# Fitting a nanobody to a helix-turn-helix protein

How can a binder grip a surface that mixes charged side chains, hydrophobic helix faces and exposed backbone? It must cover the greasy parts while offering partners to the polar groups it takes away from water. Our target is a bacterial DNA-binding helix-turn-helix protein, and our binder is a nanobody. All structures and outcomes here are model predictions, and experiments might show otherwise.

Target sequence: MEQELIFKNRIRMWRAEKRISQGELAELVGVSRQTISSIENLQFCPSARLALLICVALEKSFEEVFYFDLEQSLSNKRKTKLLLEEQKE

Starting nanobody: QVQLQESGGGLVQAGGSLRLSCAASGSTSGIVNMGWYRQAPGKEREFVAAIDDFGSTDYADSVKGRFTISRDNAKNTVYLQMNSLKPEDTAVYYCAVTRLLRRLTLYWGQGTQVTVSS

Predicted starting complex, target first:
Amino acid sequence: MEQELIFKNRIRMWRAEKRISQGELAELVGVSRQTISSIENLQFCPSARLALLICVALEKSFEEVFYFDLEQSLSNKRKTKLLLEEQKE
Amino acid sequence: QVQLQESGGGLVQAGGSLRLSCAASGSTSGIVNMGWYRQAPGKEREFVAAIDDFGSTDYADSVKGRFTISRDNAKNTVYLQMNSLKPEDTAVYYCAVTRLLRRLTLYWGQGTQVTVSS
């Protein structure tokens, strides 16, 4: 079975709900805006501490913000759909 | 309520050094992150550096290799060592602190002026 677990997040979606920018979230959790952007874009995996601080700042549970996407690697069509849905946040 | 007092700003020639300090007082339990931001006239406030309570740091690209952030948890004080200063570093520097109890609360200092002459 050629399956991958892809660590993903809903930070952009929950930021939009709270109406805060990447910069404002970054200020709350004590990192650069570029660090928040890298996490949102799956270019950097945060430490457990930073991930939990992000959850606290967004007032969401860990599972509401961070998850593994098992089916991301099964087809290109599914990967494209999932990426587009994450970007619509 | 957390009160922040910045110090160490001033006028310096390009290539020089300054060390900023920010002491937190008042309700200081639960301080988790401390950092520095700066704002030049007519520009938005921008991130400079931050340090967490385990000593992990983050820096803006424009200051990497020139600036060093550190903290003394016993004194609730954060420091910014600024070396190889450039005129582009001229700004008001603000201390920022995040306190975690049931939620995160962000506190700002009044700012200290840093002026770098060419």

Numbering is sequential along each chain, without an antibody scheme. Every substitution is in the binder, and each round modifies the running best, initially the starting nanobody.

## Round 1: F54E+L106Y

F54 in CDR2 lies against target R49, and L106 in CDR3 against target E27. Following F54E+L106Y, the complex is predicted to be far less stable, so both are dropped.

No reliable binding arrangement emerges. Glutamate might seem a natural partner for arginine, but it would crowd the acidic binder residues D52 and D53. Either substitution could be responsible.

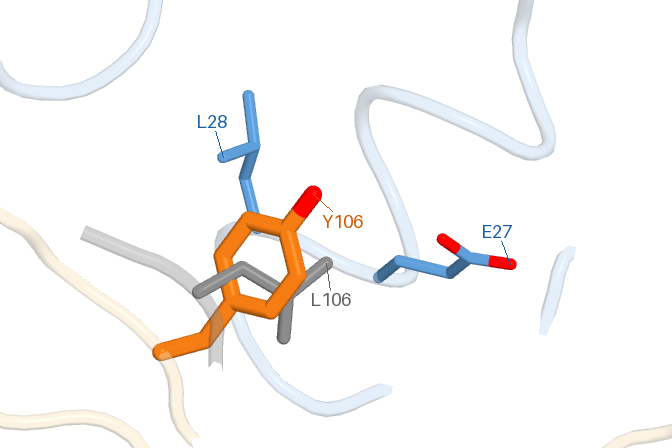
L106Y near target E27 and L28, with the old side chain gray, the new one orange and target residues blue. The close-ups each come from a single predicted structure, whose polar contacts are dashed; only those that persist from model to model count as bonds in the text.

## Round 2: D52H+F54V

In CDR2, D52 forms a salt bridge with target R49, and both D52 and F54 rest against that arginine. D52H+F54V seems to help predicted binding and becomes the running best.

Both new residues still touch target R49, and H52 hydrogen-bonds to the backbone of target G30. With binder D53 already pairing with the arginine, position 52 may be more useful reaching the target's loop, though the smaller V54 could also contribute.

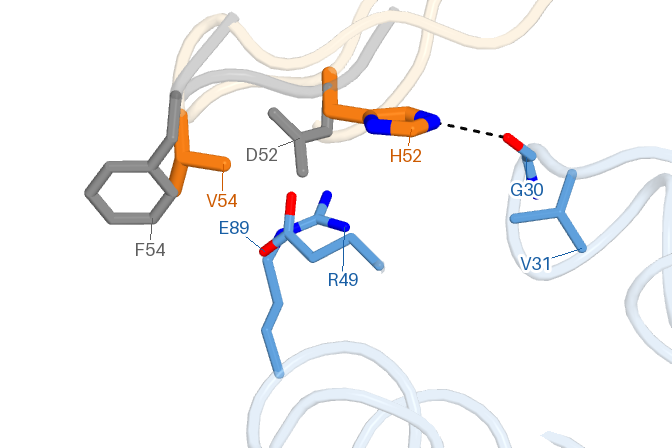
D52H+F54V with target G30, V31 and R49.

## Round 3: T98M+L104F+L106R

These positions all belong to CDR3. T98 touches target L28, L104 covers target L28, L53, V56 and A57, and L106 meets target E27. Next to the running best, this variant is predicted to bind far worse and is discarded.

The model cannot place it with confidence. Enlarging three side chains together may overcrowd the loop.

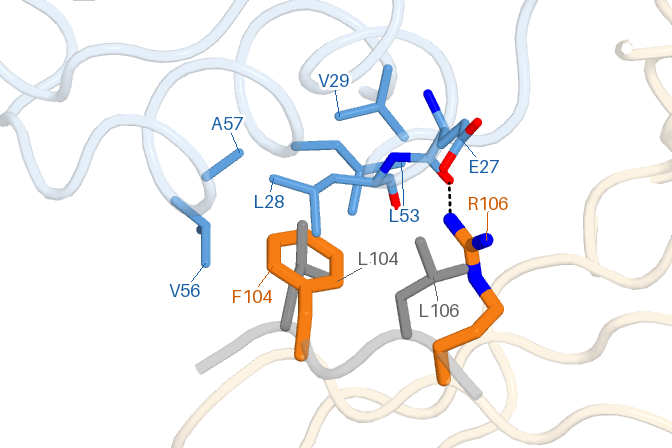
L104F+L106R with target E27, L28, L53, V56 and A57.

## Round 4: D58G+L106R

D58 in CDR2 hydrogen-bonds to the backbone of target S32, while L106 leans on target E27. Relative to the running best, D58G+L106R gives a roughly equivalent predicted binder, and neither is kept.

G58 has no lasting contact, whereas R106 lies along target E27 and hydrogen-bonds to its backbone. Bonds from CDR1 also rearrange. Gains and losses may cancel, or both positions may be tolerant.

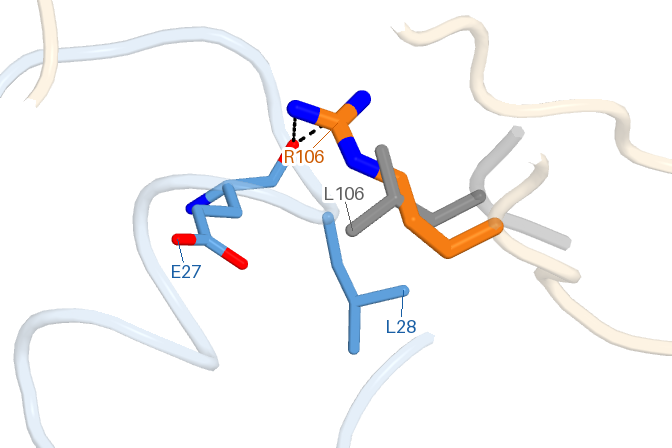
L106R beside target E27 and L28.

## Round 5: V32I+T98M+L106R

V32 in CDR1 hydrogen-bonds through its backbone to target R49, while T98 and L106 touch target L28 and E27, respectively. This variant is a much weaker predicted binder than the running best and is set aside.

Its placement is uncertain. It shares T98M and L106R with round 3, and since round 4 accommodates R106, suspicion falls on the methionine.

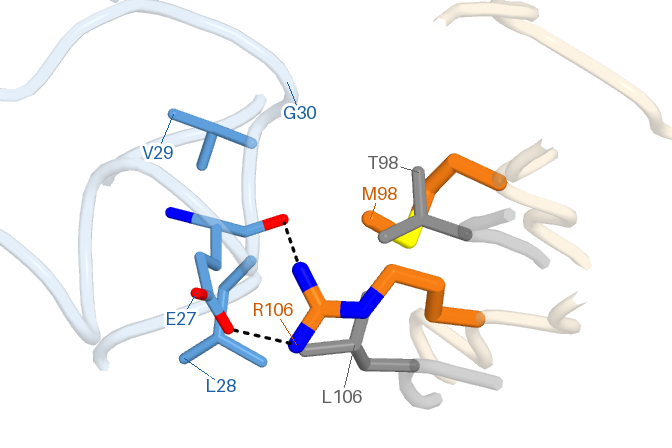
T98M+L106R with target E27, L28, V29 and G30.

## Round 6: T98M

Here only T98, which sits against target L28, changes. Following T98M, the modelled complex is much less stable, and threonine stays.

Again there is no dependable docking. Methionine suits a leucine neighbor in principle, but its longer chain apparently fits poorly in these surroundings. This substitution could alone account for rounds 3 and 5.

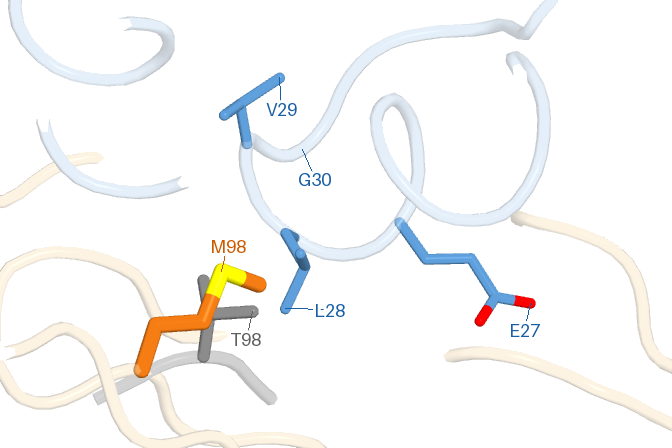
T98M near target E27, L28, V29 and G30.

## Round 7: D53H+D58S+L100I

D53 makes the salt bridge to target R49, D58 bonds to the backbone of target S32, and L100 in CDR3 grazes target L53 and V56. The combination seems to hurt predicted binding severely and is dropped.

No convincing complex forms in the model. Because round 4 tolerates losing the D58 side chain, removing the remaining salt bridge to target R49 is the likelier cause, though it is not isolated.

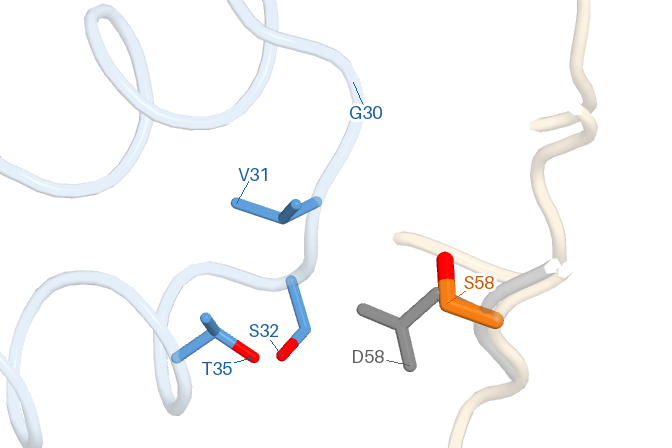
D58S, laid onto the earlier design's pose, with target V31, S32 and T35.

## Round 8: V32I+N33W+T98M

V32 bonds through its backbone to target R49, and T98 touches target L28. N33 in CDR1 contacts target G30 and hydrogen-bonds to target R49 and the backbone of target V29. Next to the running best, this variant is predicted to bind far better, and all three substitutions carry forward.

I32 keeps the backbone bond and reaches target L53. W33 lies over target V29 and G30 and bonds to the backbone of target L28, whose side chain M98 touches. Tryptophan offers a broad ring and a hydrogen-bond donor, both suited to an exposed turn. It may also create the setting that methionine lacks in rounds 5 and 6.

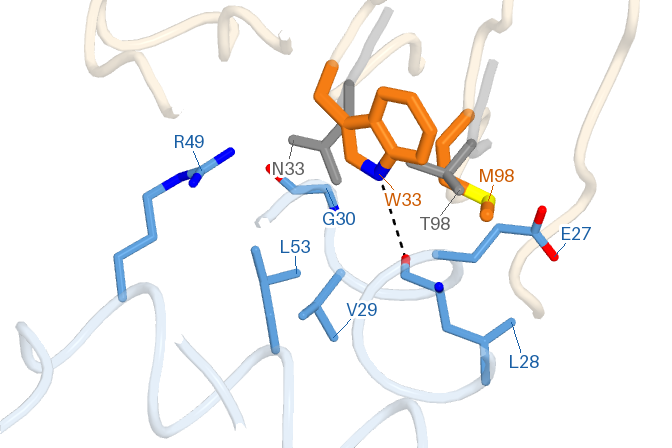
N33W+T98M with target L28, V29, G30 and R49.

## Round 9: S56P+Y59L+L100N

In CDR2, S56 has no persistent target contact and Y59 only brushes target S32. L100 lightly meets target L53 and V56. Relative to the running best, these substitutions make a much poorer predicted binder and are discarded.

None of the new residues holds a contact, and binder V54 loses touch with target R49. Proline may distort CDR2, and polar asparagine is an unlikely match for a hydrophobic helix face.

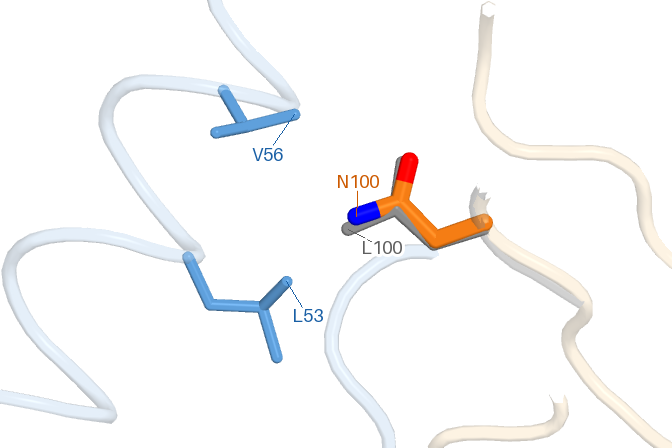
L100N near target L53 and V56.

## Round 10: M98T+L106P

M98 rests on target L28, and L106 on target E27. The M98T+L106P variant is predicted to be a far weaker binder than the running best, which stands.

The model finds no trustworthy position for it. Proline removes a backbone hydrogen-bond donor and could bend CDR3, while threonine may leave a gap beside binder W33. We cannot separate the effects.

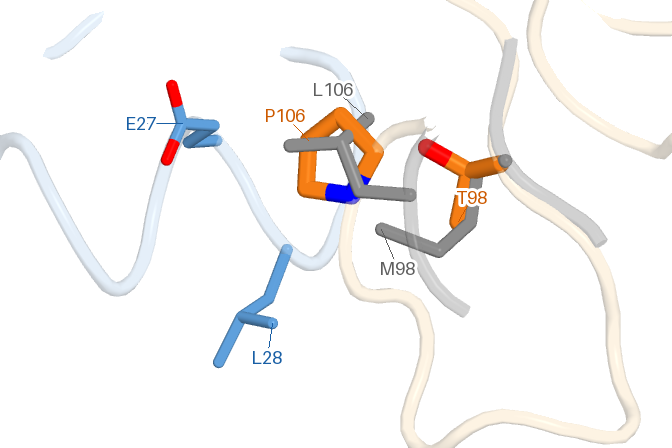
M98T+L106P, laid onto the earlier design's pose, with target E27 and L28.

## Round 11: V54T+L104A

V54 touches target R49, while L104 covers target L28, V56 and A57. Following V54T+L104A, the complex is computed to be far less stable, so neither is retained.

T54 still meets the arginine, but A104 no longer reaches the target. Binder I32 and H52 also lose contacts with target R49. Uncovering the hydrophobic patch probably loosens the wider interface, although threonine may share the blame.

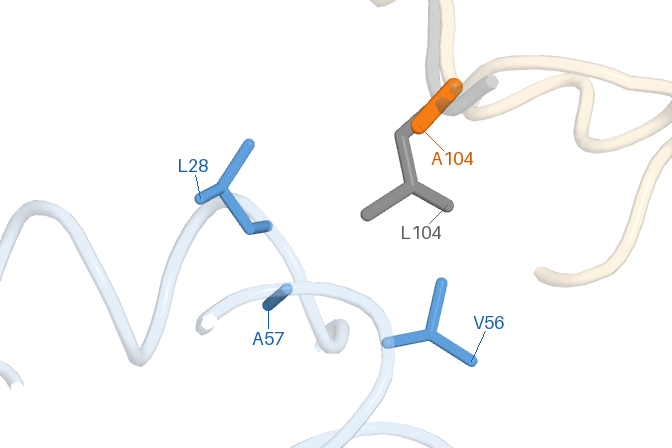
L104A with target L28, V56 and A57.

## Round 12: L104F

Only L104 changes, at its seat on target L28, V56 and A57. L104F seems to help predicted binding and joins the running best.

F104 touches the same residues, and its larger ring plausibly covers them more fully. Binder W33 gains a bond to the backbone of target E27 while losing contact with target V29. The presence of L104F in round 3 evidently says little about its own merit.

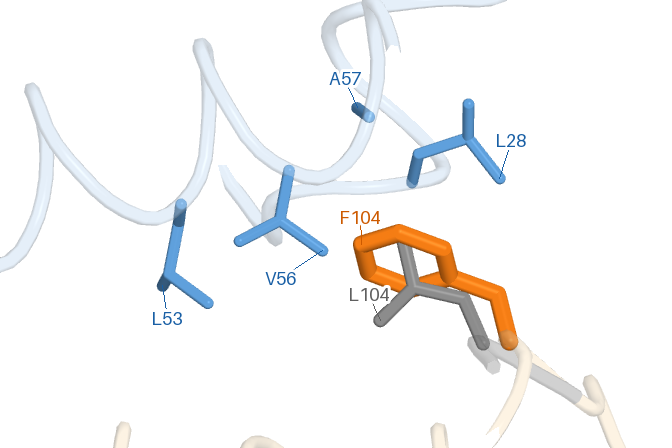
L104F with target L28, L53, V56 and A57.

## Round 13: I32V+L100E+L106R

I32 bonds through its backbone to target R49, L100 touches target V56, and L106 touches target E27. Next to the running best, this variant binds worse in the prediction and is dropped.

V32 keeps the backbone bond, E100 still meets target V56, and R106 gains a salt bridge with target E27. That charge pair does not secure an improvement, perhaps because placing glutamate against valine costs more, or because the smaller V32 fits less well.

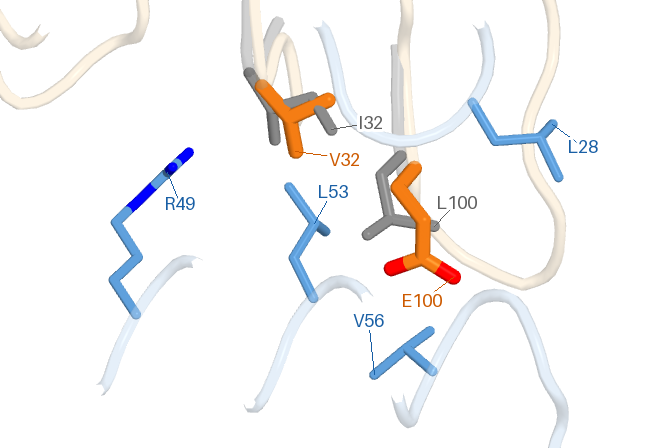
I32V+L100E with target R49, L53 and V56.

## Round 14: L106Y

L106, lying against target E27, now changes alone. Relative to the running best, L106Y makes a poorer predicted binder, so leucine remains.

Y106 hydrogen-bonds to target E27 and also touches target L28, but binder W33 loses its bond to the backbone of target E27. The bulky ring may gain its contacts at the tryptophan's expense.

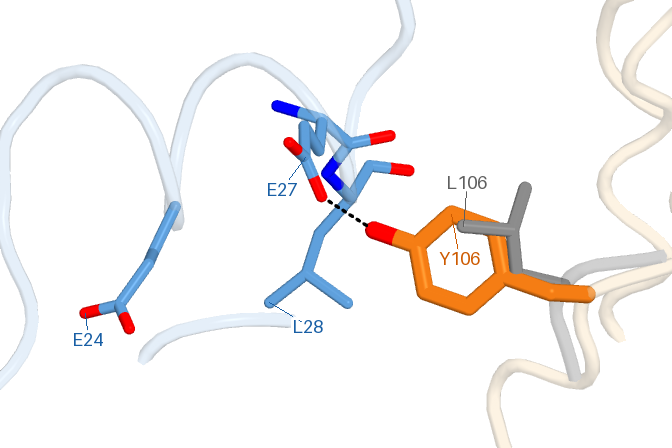
L106Y near target E24, E27 and L28.

## Round 15: I32V+F104L

I32 holds its backbone bond to target R49, and F104 covers target L28, V56 and A57. This variant is a weaker predicted binder than the running best and is not kept.

Both smaller residues preserve those contacts, but W33 loses its bond to target E27, mirroring round 12. The variant also differs from that of round 6 only by N33W, yet it docks. This supports the idea that W33 makes M98 acceptable.

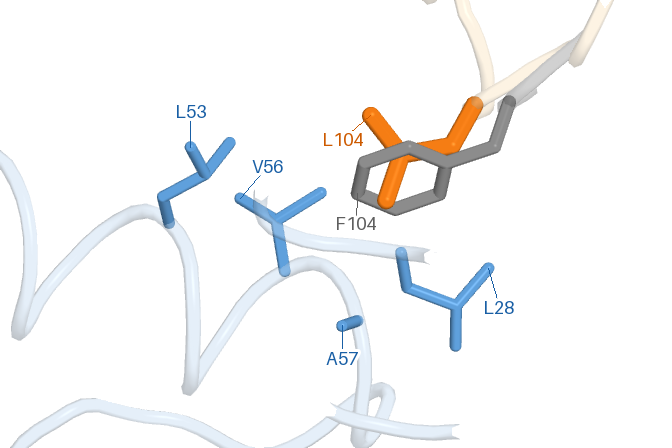
F104L with target L28, L53, V56 and A57.

## Round 16: I32E

The steady contact of I32 is its backbone bond to target R49. Following I32E, the predicted complex is far less stable, and isoleucine stays.

The binder shifts, and E32 has no lasting contact. Binder W33 loses its bond to target E27, and H52 its bonds to target G30 and R49. Although an arginine is close, this position seems to need a hydrophobic side chain, perhaps to hold CDR1 in shape.

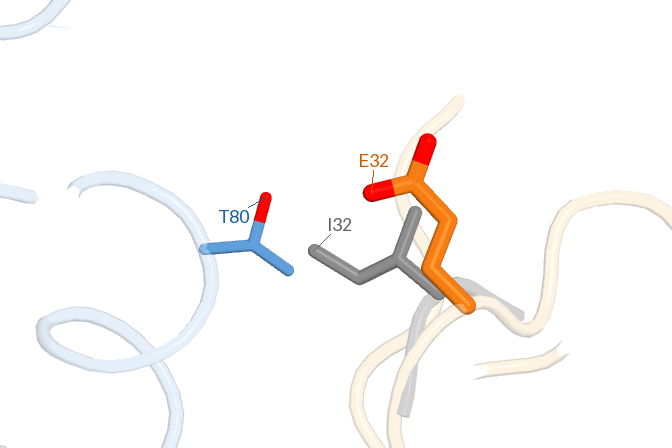
I32E, with the old binder laid onto the new pose and target T80 drawn.

## Round 17: D53G+V54I+D58S

D53 pairs with target R49, and V54 rests against it. D58 touches target V31 and hydrogen-bonds to target S32 and T35. The combination seems to hurt predicted binding greatly and is discarded.

No reliable arrangement is found. As in round 7, both aspartates disappear together, so the lost salt bridge is a plausible but unproven cause.

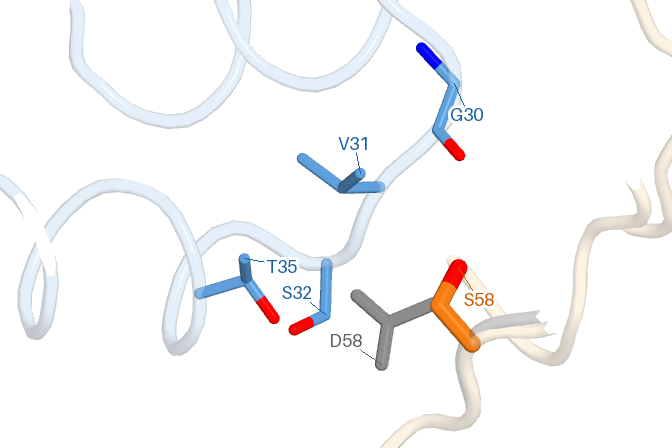
D58S, laid onto the earlier design's pose, with target V31, S32 and T35.

## What this target asks of a binder

The overall best is the round 12 design, carrying V32I+N33W+D52H+F54V+T98M+L104F. It has a confidently modelled interface and is predicted to bind far better than the start.

Final nanobody: QVQLQESGGGLVQAGGSLRLSCAASGSTSGIIWMGWYRQAPGKEREFVAAIHDVGSTDYADSVKGRFTISRDNAKNTVYLQMNSLKPEDTAVYYCAVMRLLRRFTLYWGQGTQVTVSS

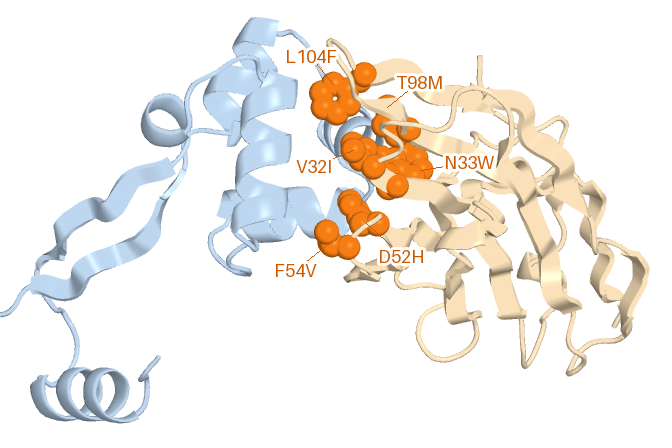
The final complex, with the target pale blue, the binder pale orange and side chains that differ from the start as orange spheres.

The predictions favor hydrogen bonds to the target backbone from E27 to G30, supplied by binder W33 and H52. Around target R49, they favor acidic D53 alongside H52, compact V54 and the backbone of hydrophobic I32. Binder D58 bonds to target S32 and T35, though it may be dispensable.

Over target L28, V56 and A57, the predictions favor hydrophobic cover from CDR3, with phenylalanine at 104, leucine at 100 and methionine at 98 in the company of W33. Beside target E27, no tested replacement improves on binder L106.

The substitutions to avoid are glutamate at 32, tyrosine at 106 and methionine at 98 without W33. On less direct evidence, the predictions also discourage removing D53, shrinking position 104, making position 100 polar, or introducing proline at 56 or 106.